# Side-chain changes in a minibinder against an N-acetyltransferase domain

The starting design is a helical minibinder of 91 residues that rests its second, third and fourth helices against an N-acetyltransferase domain-containing protein. Every structure and binding effect described here is a computational prediction rather than a measurement.

Target sequence: MSTVEIVPAGPEDAEALTTLMHGCSAYSGEYASILHDFRVTAEHVRAHPTFLAGAAGEVLGFYSLITDPAELDMLFVADRAQGAGLGARLVGHLLEQARARGLTTVKVVSHPPAEGFYRRMGARRVGVVPARPPKVTWERPELAFDVGPR

Starting binder sequence: SGFVAELKAKIDASDDVKELKRYVYIIDEALSEVYNQLKHRPGEFSEEEKREKRETLARLLKLFFRTKQKLRGKGYSFNDVIDNPEELVQQ

Predicted complex (target, then binder):
């Protein structure tokens, strides 16, 4: 019941993942509006490694990895699961998956408030994505995780 | 409702990556033009014309993200689809 396990998502999970993404209060204002135009689809889950963290039949977080070129596509943690280290567990799992697939780096374009979290998890800042109004009117950090073999 | 509505219908019916990339490019150019008119040349337009352009801008933005959403299922990252139409249509 209190045990959270990280398992592969299947296409049947797509609606639950979309609901979780849309419900995250960490994303507000203009970014939340953009996110509500997006869904996690069954097609996406079939095409890209996607993992969810669940407990007692509830989805508490998930991430999606694009492998070519390597990028952390999405990472979301449900509000009620915040503060328990689930984000760190999801990043750790992501890096293990990236390593198993032979990836040496994983890029992430971070929503600005999340940069601190990713850097605490070991990402380095490697650049910036400029604002592109009217689409996205703010800059976002480009970060990279080094995953290569040791 | 002609241009945007016709483009929406074509996008909804398409699963072809090359077509979807072309539609993203077309929408992005239209967005840039309307945005620049409103932002940098507002004095060239009546209040009614500006209102119509703001409505067109909103419709184009929605269509832009809808098209990008379809591309995500075909190998593009969330951030690729938000930010960089030039990388999607690079020759």
């Amino acid at each position: 019941m209190s045990t959270v396990e990280i398992v592969p998502a299947g296409p049947e999970d797509a609606e639950a993942l979309t609901t979780l993404m849309h419900g995250c209060s960490a994303y507000s204002g203009e970014y939340a509006s953009i996110l509500h135009d997006f869904r996690v689809t069954a097609e996406h889950v079939r095409a890209h490694p996607t993992f969810l963290a669940g407990a007692a039949g509830e989805v508490l977080g998930f991430y999606s990895l694009i492998t070519d070129p390597a990028e952390l596509d999405m990472l979301f943690v449900a509000d009620r699961a915040q503060g328990a280290g689930l984000g760190a567990r999801l990043v750790g799992h992501l890096l293990e998956q990236a390593r198993a697939r032979g990836l040496t780096t994983v890029k992430v374009v971070s929503h600005p408030p999340a940069e601190g979290f990713y850097r605490r998890m070991g990402a380095r800042r490697v650049g910036v994505v400029p604002a592109r109004p009217p689409k996205v009117t703010w800059e976002r950090p480009e970060l990279a995780f080094d995953v290569g073999p040791r | 409702s002609g241009f945007v509505a016709e483009l929406k219908a074509k996008i909804d019916a398409s699963d072809d990556v090359k077509e979807l990339k072309r539609y993203v490019y077309i929408i992005d150019e239209a967005l840039s033009e309307v945005y620049n008119q409103l932002k940098h040349r507002p004095g060239e337009f009546s209040e009614e014309e500006k209102r119509e352009k703001r409505e067109t801008l909103a419709r184009l933005l929605k269509l832009f993200f809808r098209t990008k959403q379809k591309l995500r299922g075909k190998g593009y990252s969330f951030n690729d689809v938000i930010d960089n139409p030039e990388e999607l249509v690079q020759q």

The target's P133–K135 loop lies against binder Y35, L31, L61, F64 and F65, and its K135 forms a salt bridge with binder D28. Target F38 gathers binder side chains from helices 3 and 4, including F65, Q69, F78 and I82. Polar contacts border this hydrophobic patch: binder R72 pairs with target D73, binder S77 and N79 hydrogen-bond to target E71, and binder D83 pairs with target R140.

Each variant is built on the parent sequence, meaning the best design so far, and is compared with it. Changes carry forward only when the variant ranks higher.

## 1. F78R/D80E

F78R/D80E is predicted to bind more loosely than the parent sequence. In helix 4, binder F78 packs against target L35 and F38, while binder D80 sits near the like-charged target E71. The variant gives up an aromatic ring and lengthens the acid, which may increase repulsion. It has no reliable modelled placement, and the effects of the two changes cannot be separated.

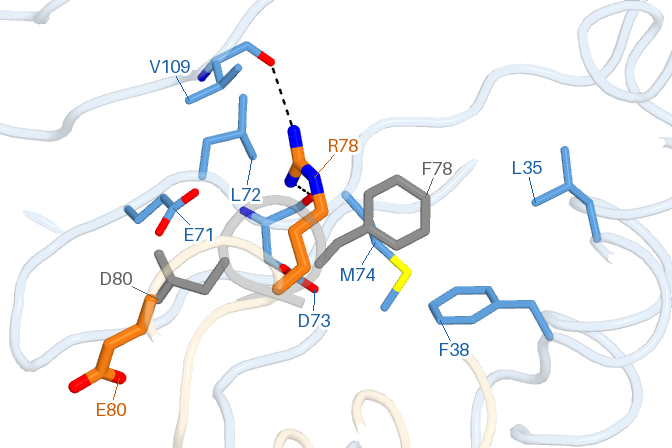
F78R/D80E near target L35, F38, E71 and D73, with old side chains in gray, new ones in orange and target residues in blue. These views use one predicted model apiece and draw its polar contacts as dashes; the discussion ignores those that don't recur across predictions.

## 2. G75S

When G75S is introduced, predicted binding declines. Binder G75 lies in a loop and only grazes target H48 and I66, and the serine form cannot be placed with confidence. Glycine allows backbone angles that other residues disfavor, so the cost may lie in the shape of the loop.

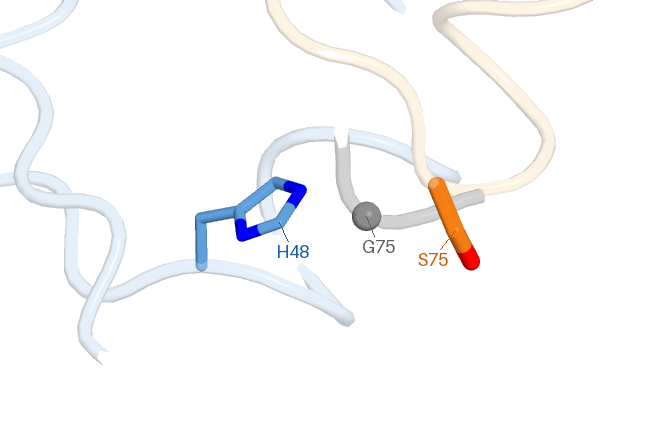
G75S beside target H48.

## 3. G73D/F78E

Incorporating G73D/F78E is expected to reduce affinity sharply. Binder G73, in helix 3, lies at the fringe of target E43, H44 and A47. Binder F78 covers hydrophobic surface and hydrogen-bonds through its backbone to target D73. No dependable complex emerges, but both new carboxylates would sit near target acids, so repulsion and lost packing are plausible causes.

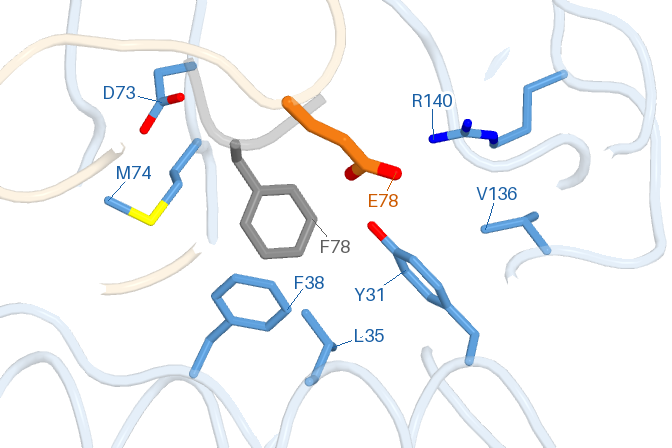
F78E laid onto the parent's pose, near target L35, F38, D73 and M74.

## 4. L31Y/L61E

According to the structural model, L31Y/L61E greatly decreases binding. Binder L31 in helix 2 and L61 in helix 3 both rest against target K135, and L61 also meets target P134. The variant's position is uncertain. Tyrosine may crowd this spot, or glutamate may be costly to bury there.

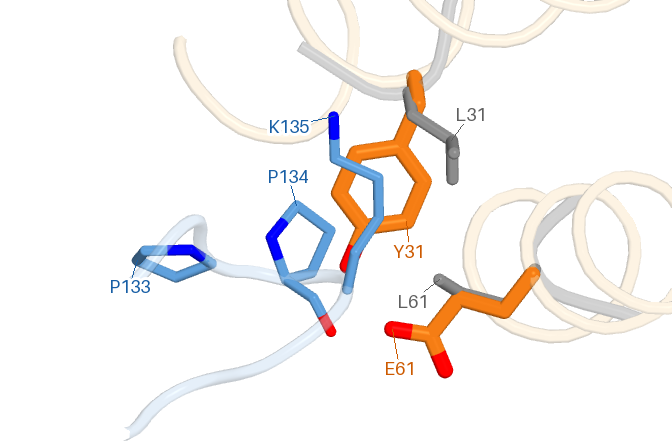
L31Y/L61E laid onto the parent's pose, beside target P133, P134 and K135.

## 5. K68L/F78R

Against the target, the K68L/F78R form is predicted to perform far better than the parent sequence. Binder K68, in helix 3, scarcely reaches target F38, whereas leucine packs against the ring. Binder R78 loses the phenylalanine's contact with target L35 but still lies on F38, and it forms a salt bridge with target D73 and a hydrogen bond to that residue's backbone.

Elsewhere, binder I82 and D83 gain contacts with target R132, while the losses include the salt bridge from binder K62 to target D37. A reasonable reading is that leucine covers the hydrophobic patch while arginine satisfies the neighboring acid. F78R also appears in the lower-ranked variant 1, so its companion change matters, and neither change here can take sole credit. Both enter the parent sequence.

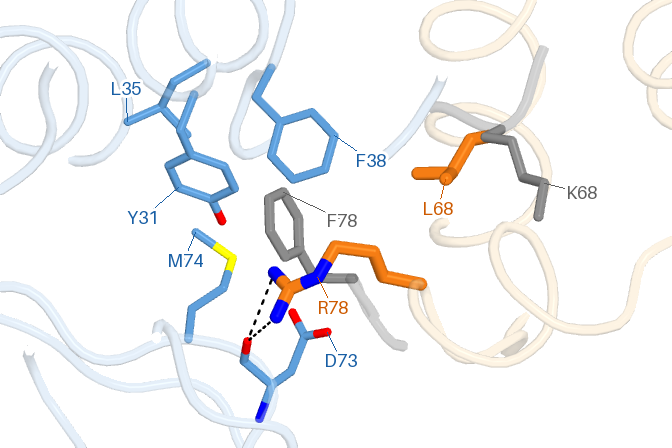
K68L/F78R with target L35, F38, D73 and M74.

## 6. L57E

L57E is predicted to bind more tightly than the parent sequence. In binder helix 3, leucine and glutamate both pack against target P134, and binder L31 loses its contact with target K135. These contacts do not explain the gain, although an acid may suit a target loop that carries R132 and K135. L57E is carried forward.

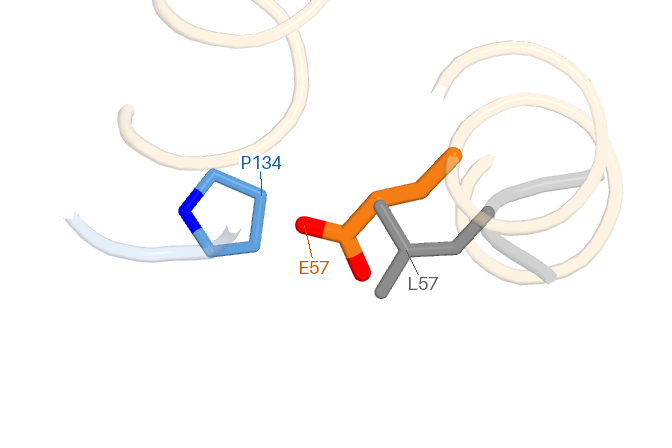
L57E beside target P134.

## 7. Q69E

When Q69E is introduced, computed binding falls steeply. Binder Q69, in helix 3, lies against target F38 and hydrogen-bonds to the backbone of target R39. Glutamate has nearly the same shape, but it is charged and lacks the amide's hydrogen-bond donor. Either difference could explain why the variant finds no convincing fit.

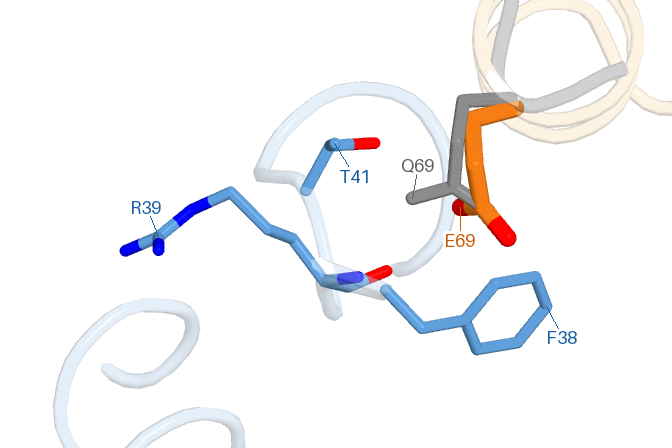
Q69E laid onto the parent's pose, near target F38, R39 and T41.

## 8. Y76M

Incorporating Y76M is expected to leave affinity about the same. This binder loop residue brushes target H48 and I66 as tyrosine, and only I66 as methionine. The ring appears to contribute little, and the parent sequence keeps Y76.

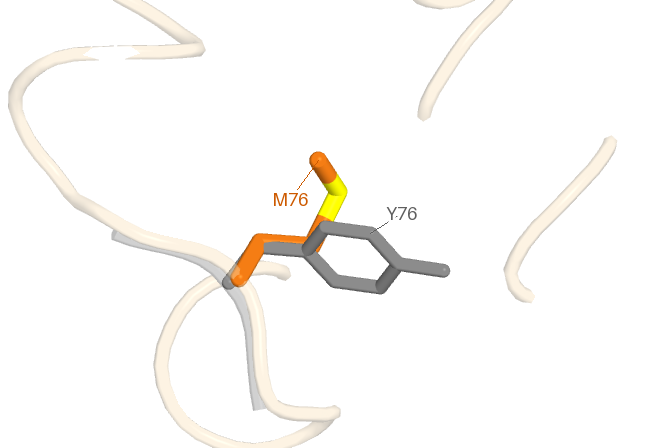
Y76M, with no target residue close enough to be drawn.

## 9. N79E

In the structural model, N79E strongly decreases binding. Binder N79, in helix 4, hydrogen-bonds to target E71 and packs against target V109. The variant has no trustworthy placement, but exchanging a neutral amide for a carboxylate would probably turn the bond with E71 into repulsion.

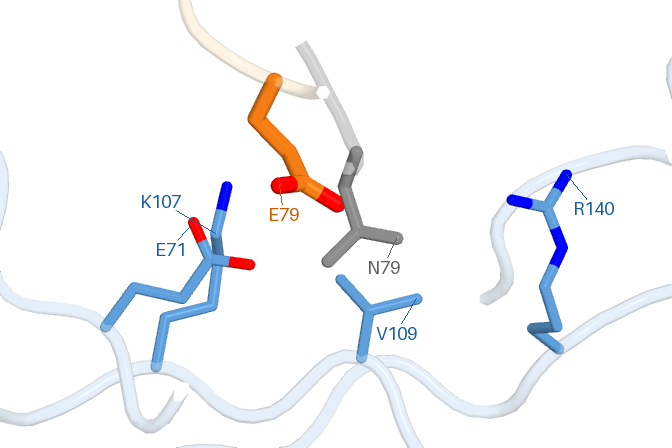
N79E laid onto the parent's pose, among target E71, K107, V109 and R140.

## 10. G73N/D83Q

The G73N/D83Q form is predicted to perform far worse than the parent sequence. Binder N73 reaches further than glycine, hydrogen-bonding to target T41 and packing against target E43. Binder Q83 touches target V129 and R132 but lacks the aspartate's salt bridges to target R132 and R140. The binder also shifts, and its K74 parts from target E43. Lost charge pairing may outweigh the new contacts, though neither change is tested alone.

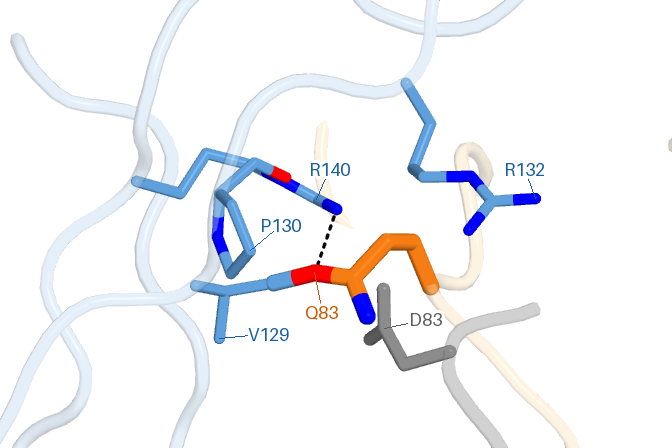
D83Q with target V129, P130, R132 and R140.

## 11. Q69I

Q69I is modelled as a looser binder than the parent sequence. Isoleucine preserves the packing against target F38, but its side chain cannot hydrogen-bond to the backbone of target R39. Binder F65 also loses touch with target K135. Together with Q69E, this suggests that the position needs a neutral hydrogen-bonding group as well as bulk.

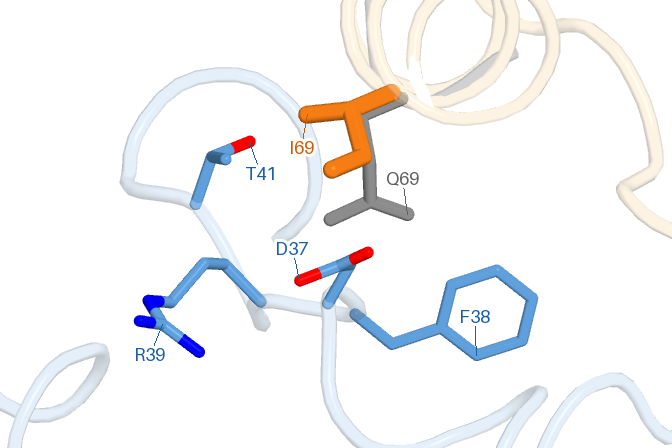
Q69I near target D37, F38, R39 and T41.

## 12. I82Q

When I82Q is introduced, predicted binding drops sharply. Binder I82, in helix 4, nestles against target R132 and V136, and its backbone hydrogen-bonds to target K135. The glutamine form cannot be positioned reliably. A branched hydrophobic side chain probably seats this part of the helix in a way that a flexible polar one cannot.

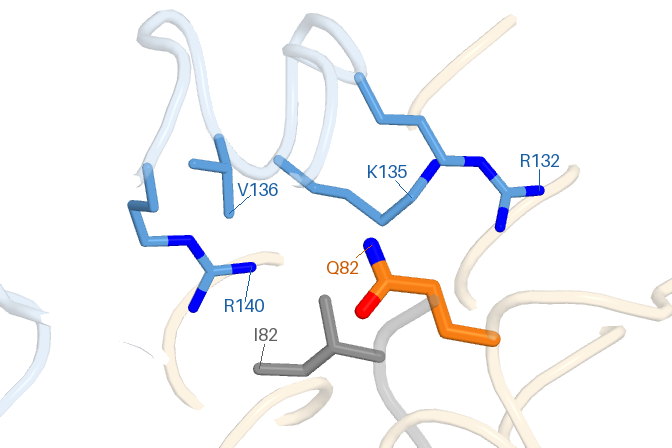
I82Q among target R132, K135, V136 and R140.

## 13. R54E

Incorporating R54E is not expected to alter affinity appreciably. Neither residue at this helix 3 position makes a lasting contact with the target, which may be why reversing the charge matters so little. Binder K74 loses its packing against target E43 at no evident cost. The parent sequence keeps R54.

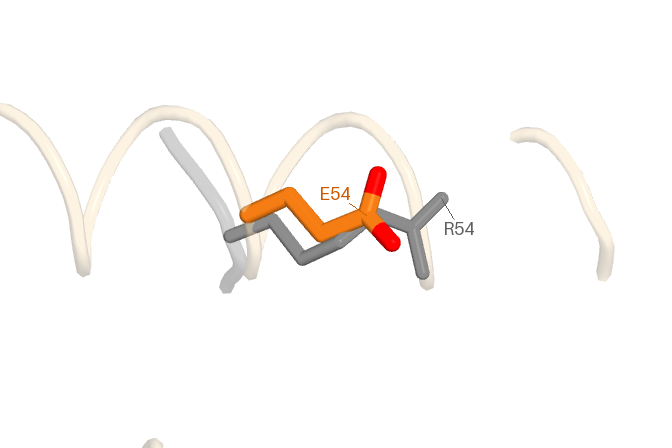
R54E, with no target residue near enough to show.

## 14. N79M/I82E

According to the model, N79M/I82E greatly weakens binding. Binder M79 meets target P69 in place of E71 and V109. Binder E82 only skims target R132 and R140, without the isoleucine's packing or backbone hydrogen bond. The binder shifts, gaining contacts with target I34 and D37 but losing the salt bridge to target E43. As the single changes at these positions also suggest, helix 4 seems to depend on its amide and its hydrophobic anchor.

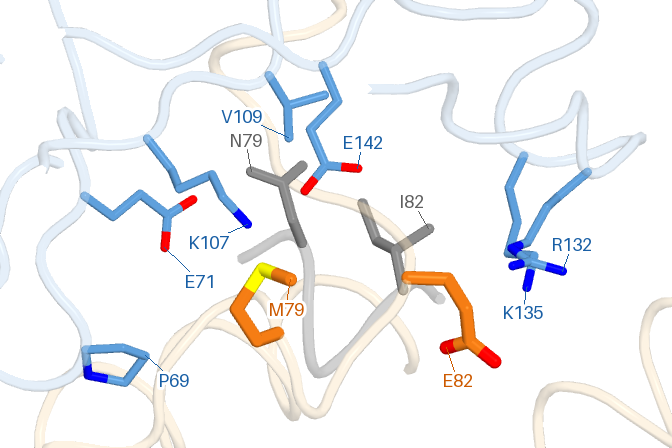
N79M/I82E with target P69, E71, V109, R132 and K135.

## 15. F64Y

Against the target, the F64Y form is computed to perform far worse than the parent sequence. Either ring packs against target K135 from binder helix 3. The neighboring binder F65 loses its contact with K135, while binder D83 gains a backbone hydrogen bond to target R132. These small differences do not explain so large a drop, although the added hydroxyl may be hard to accommodate.

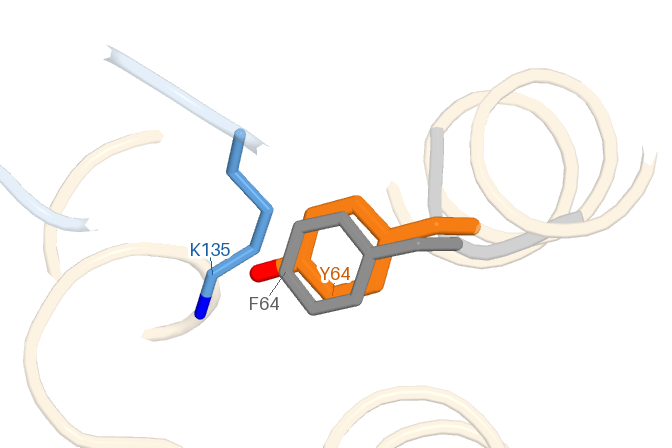
F64Y against target K135.

## 16. R72V

R72V is predicted to bind more tightly than the parent sequence. Binder R72, in helix 3, forms a salt bridge with target D73 and hydrogen-bonds to the backbone of target R39. Valine gives these up, keeps the backbone hydrogen bond to target H48, and packs against target H44.

Binder R78 now hydrogen-bonds to target H44 in place of the D73 backbone. Binder F65 and I82 gain packing against target D37 and F38, respectively, while binder K74 lets go of target E43. With R78 already paired to D73, a second arginine may be redundant, and a compact side chain may let the surfaces settle together. R72V joins the parent sequence.

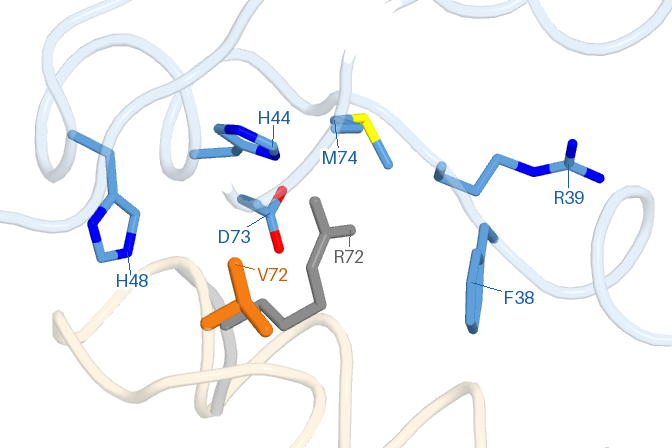
R72V with target F38, R39, H44, H48 and D73.

## 17. L61V

When L61V is introduced, predicted binding holds steady. The shorter valine still meets target P134 but no longer reaches K135, which binder L31 now contacts, perhaps in compensation. The parent sequence keeps L61.

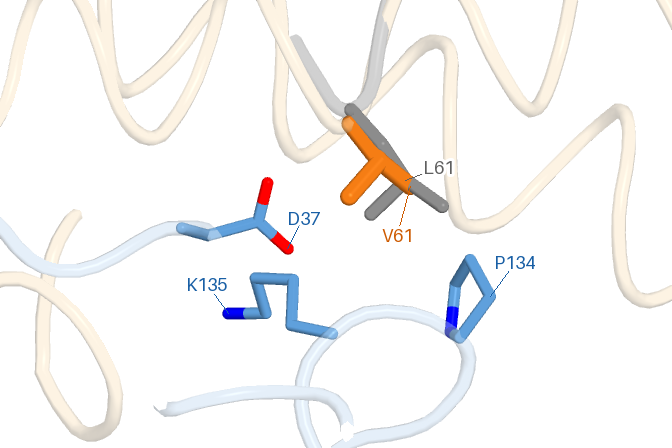
L61V near target D37, P134 and K135.

## The best design and what the target favors

The best design is variant 16, which carries L57E/K68L/R72V/F78R. It ranks far above the starting design, and its interface is predicted with confidence.

Final binder sequence: SGFVAELKAKIDASDDVKELKRYVYIIDEALSEVYNQLKHRPGEFSEEEKREKRETEARLLKLFFRTLQKLVGKGYSRNDVIDNPEELVQQ

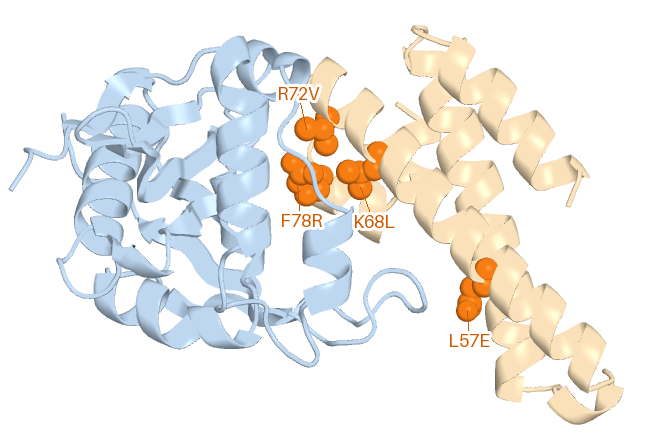
The final complex, with the target in pale blue, the binder in pale orange and side chains that differ from the start as orange spheres.

The predictions favor hydrophobic cover around target F38, with well-matched polar groups at its edge. Binder F65 and I82 supply that cover, and Q69 offers a neutral amide to the backbone of target R39. Leucine at binder position 68 and arginine at 78 are favored as a pair, with the arginine answering target D73. In that setting, a compact valine at 72 suits target H44.

In helix 4, the models prefer binder N79 facing target E71 and, on less direct evidence, an acid at 83 facing target R132 and R140. Against target P134 and K135, they favor phenylalanine at binder position 64, leucine or valine at 61, and glutamate at 57. Binder positions 54 and 76 tolerate the changes tried.

The predictions argue against acids at binder positions 69 and 79, isoleucine at 69, polar side chains at 82, tyrosine at 64 and serine in place of G75. Acids at 61, 73 and 78 also look unfavorable, although each is seen only alongside another change.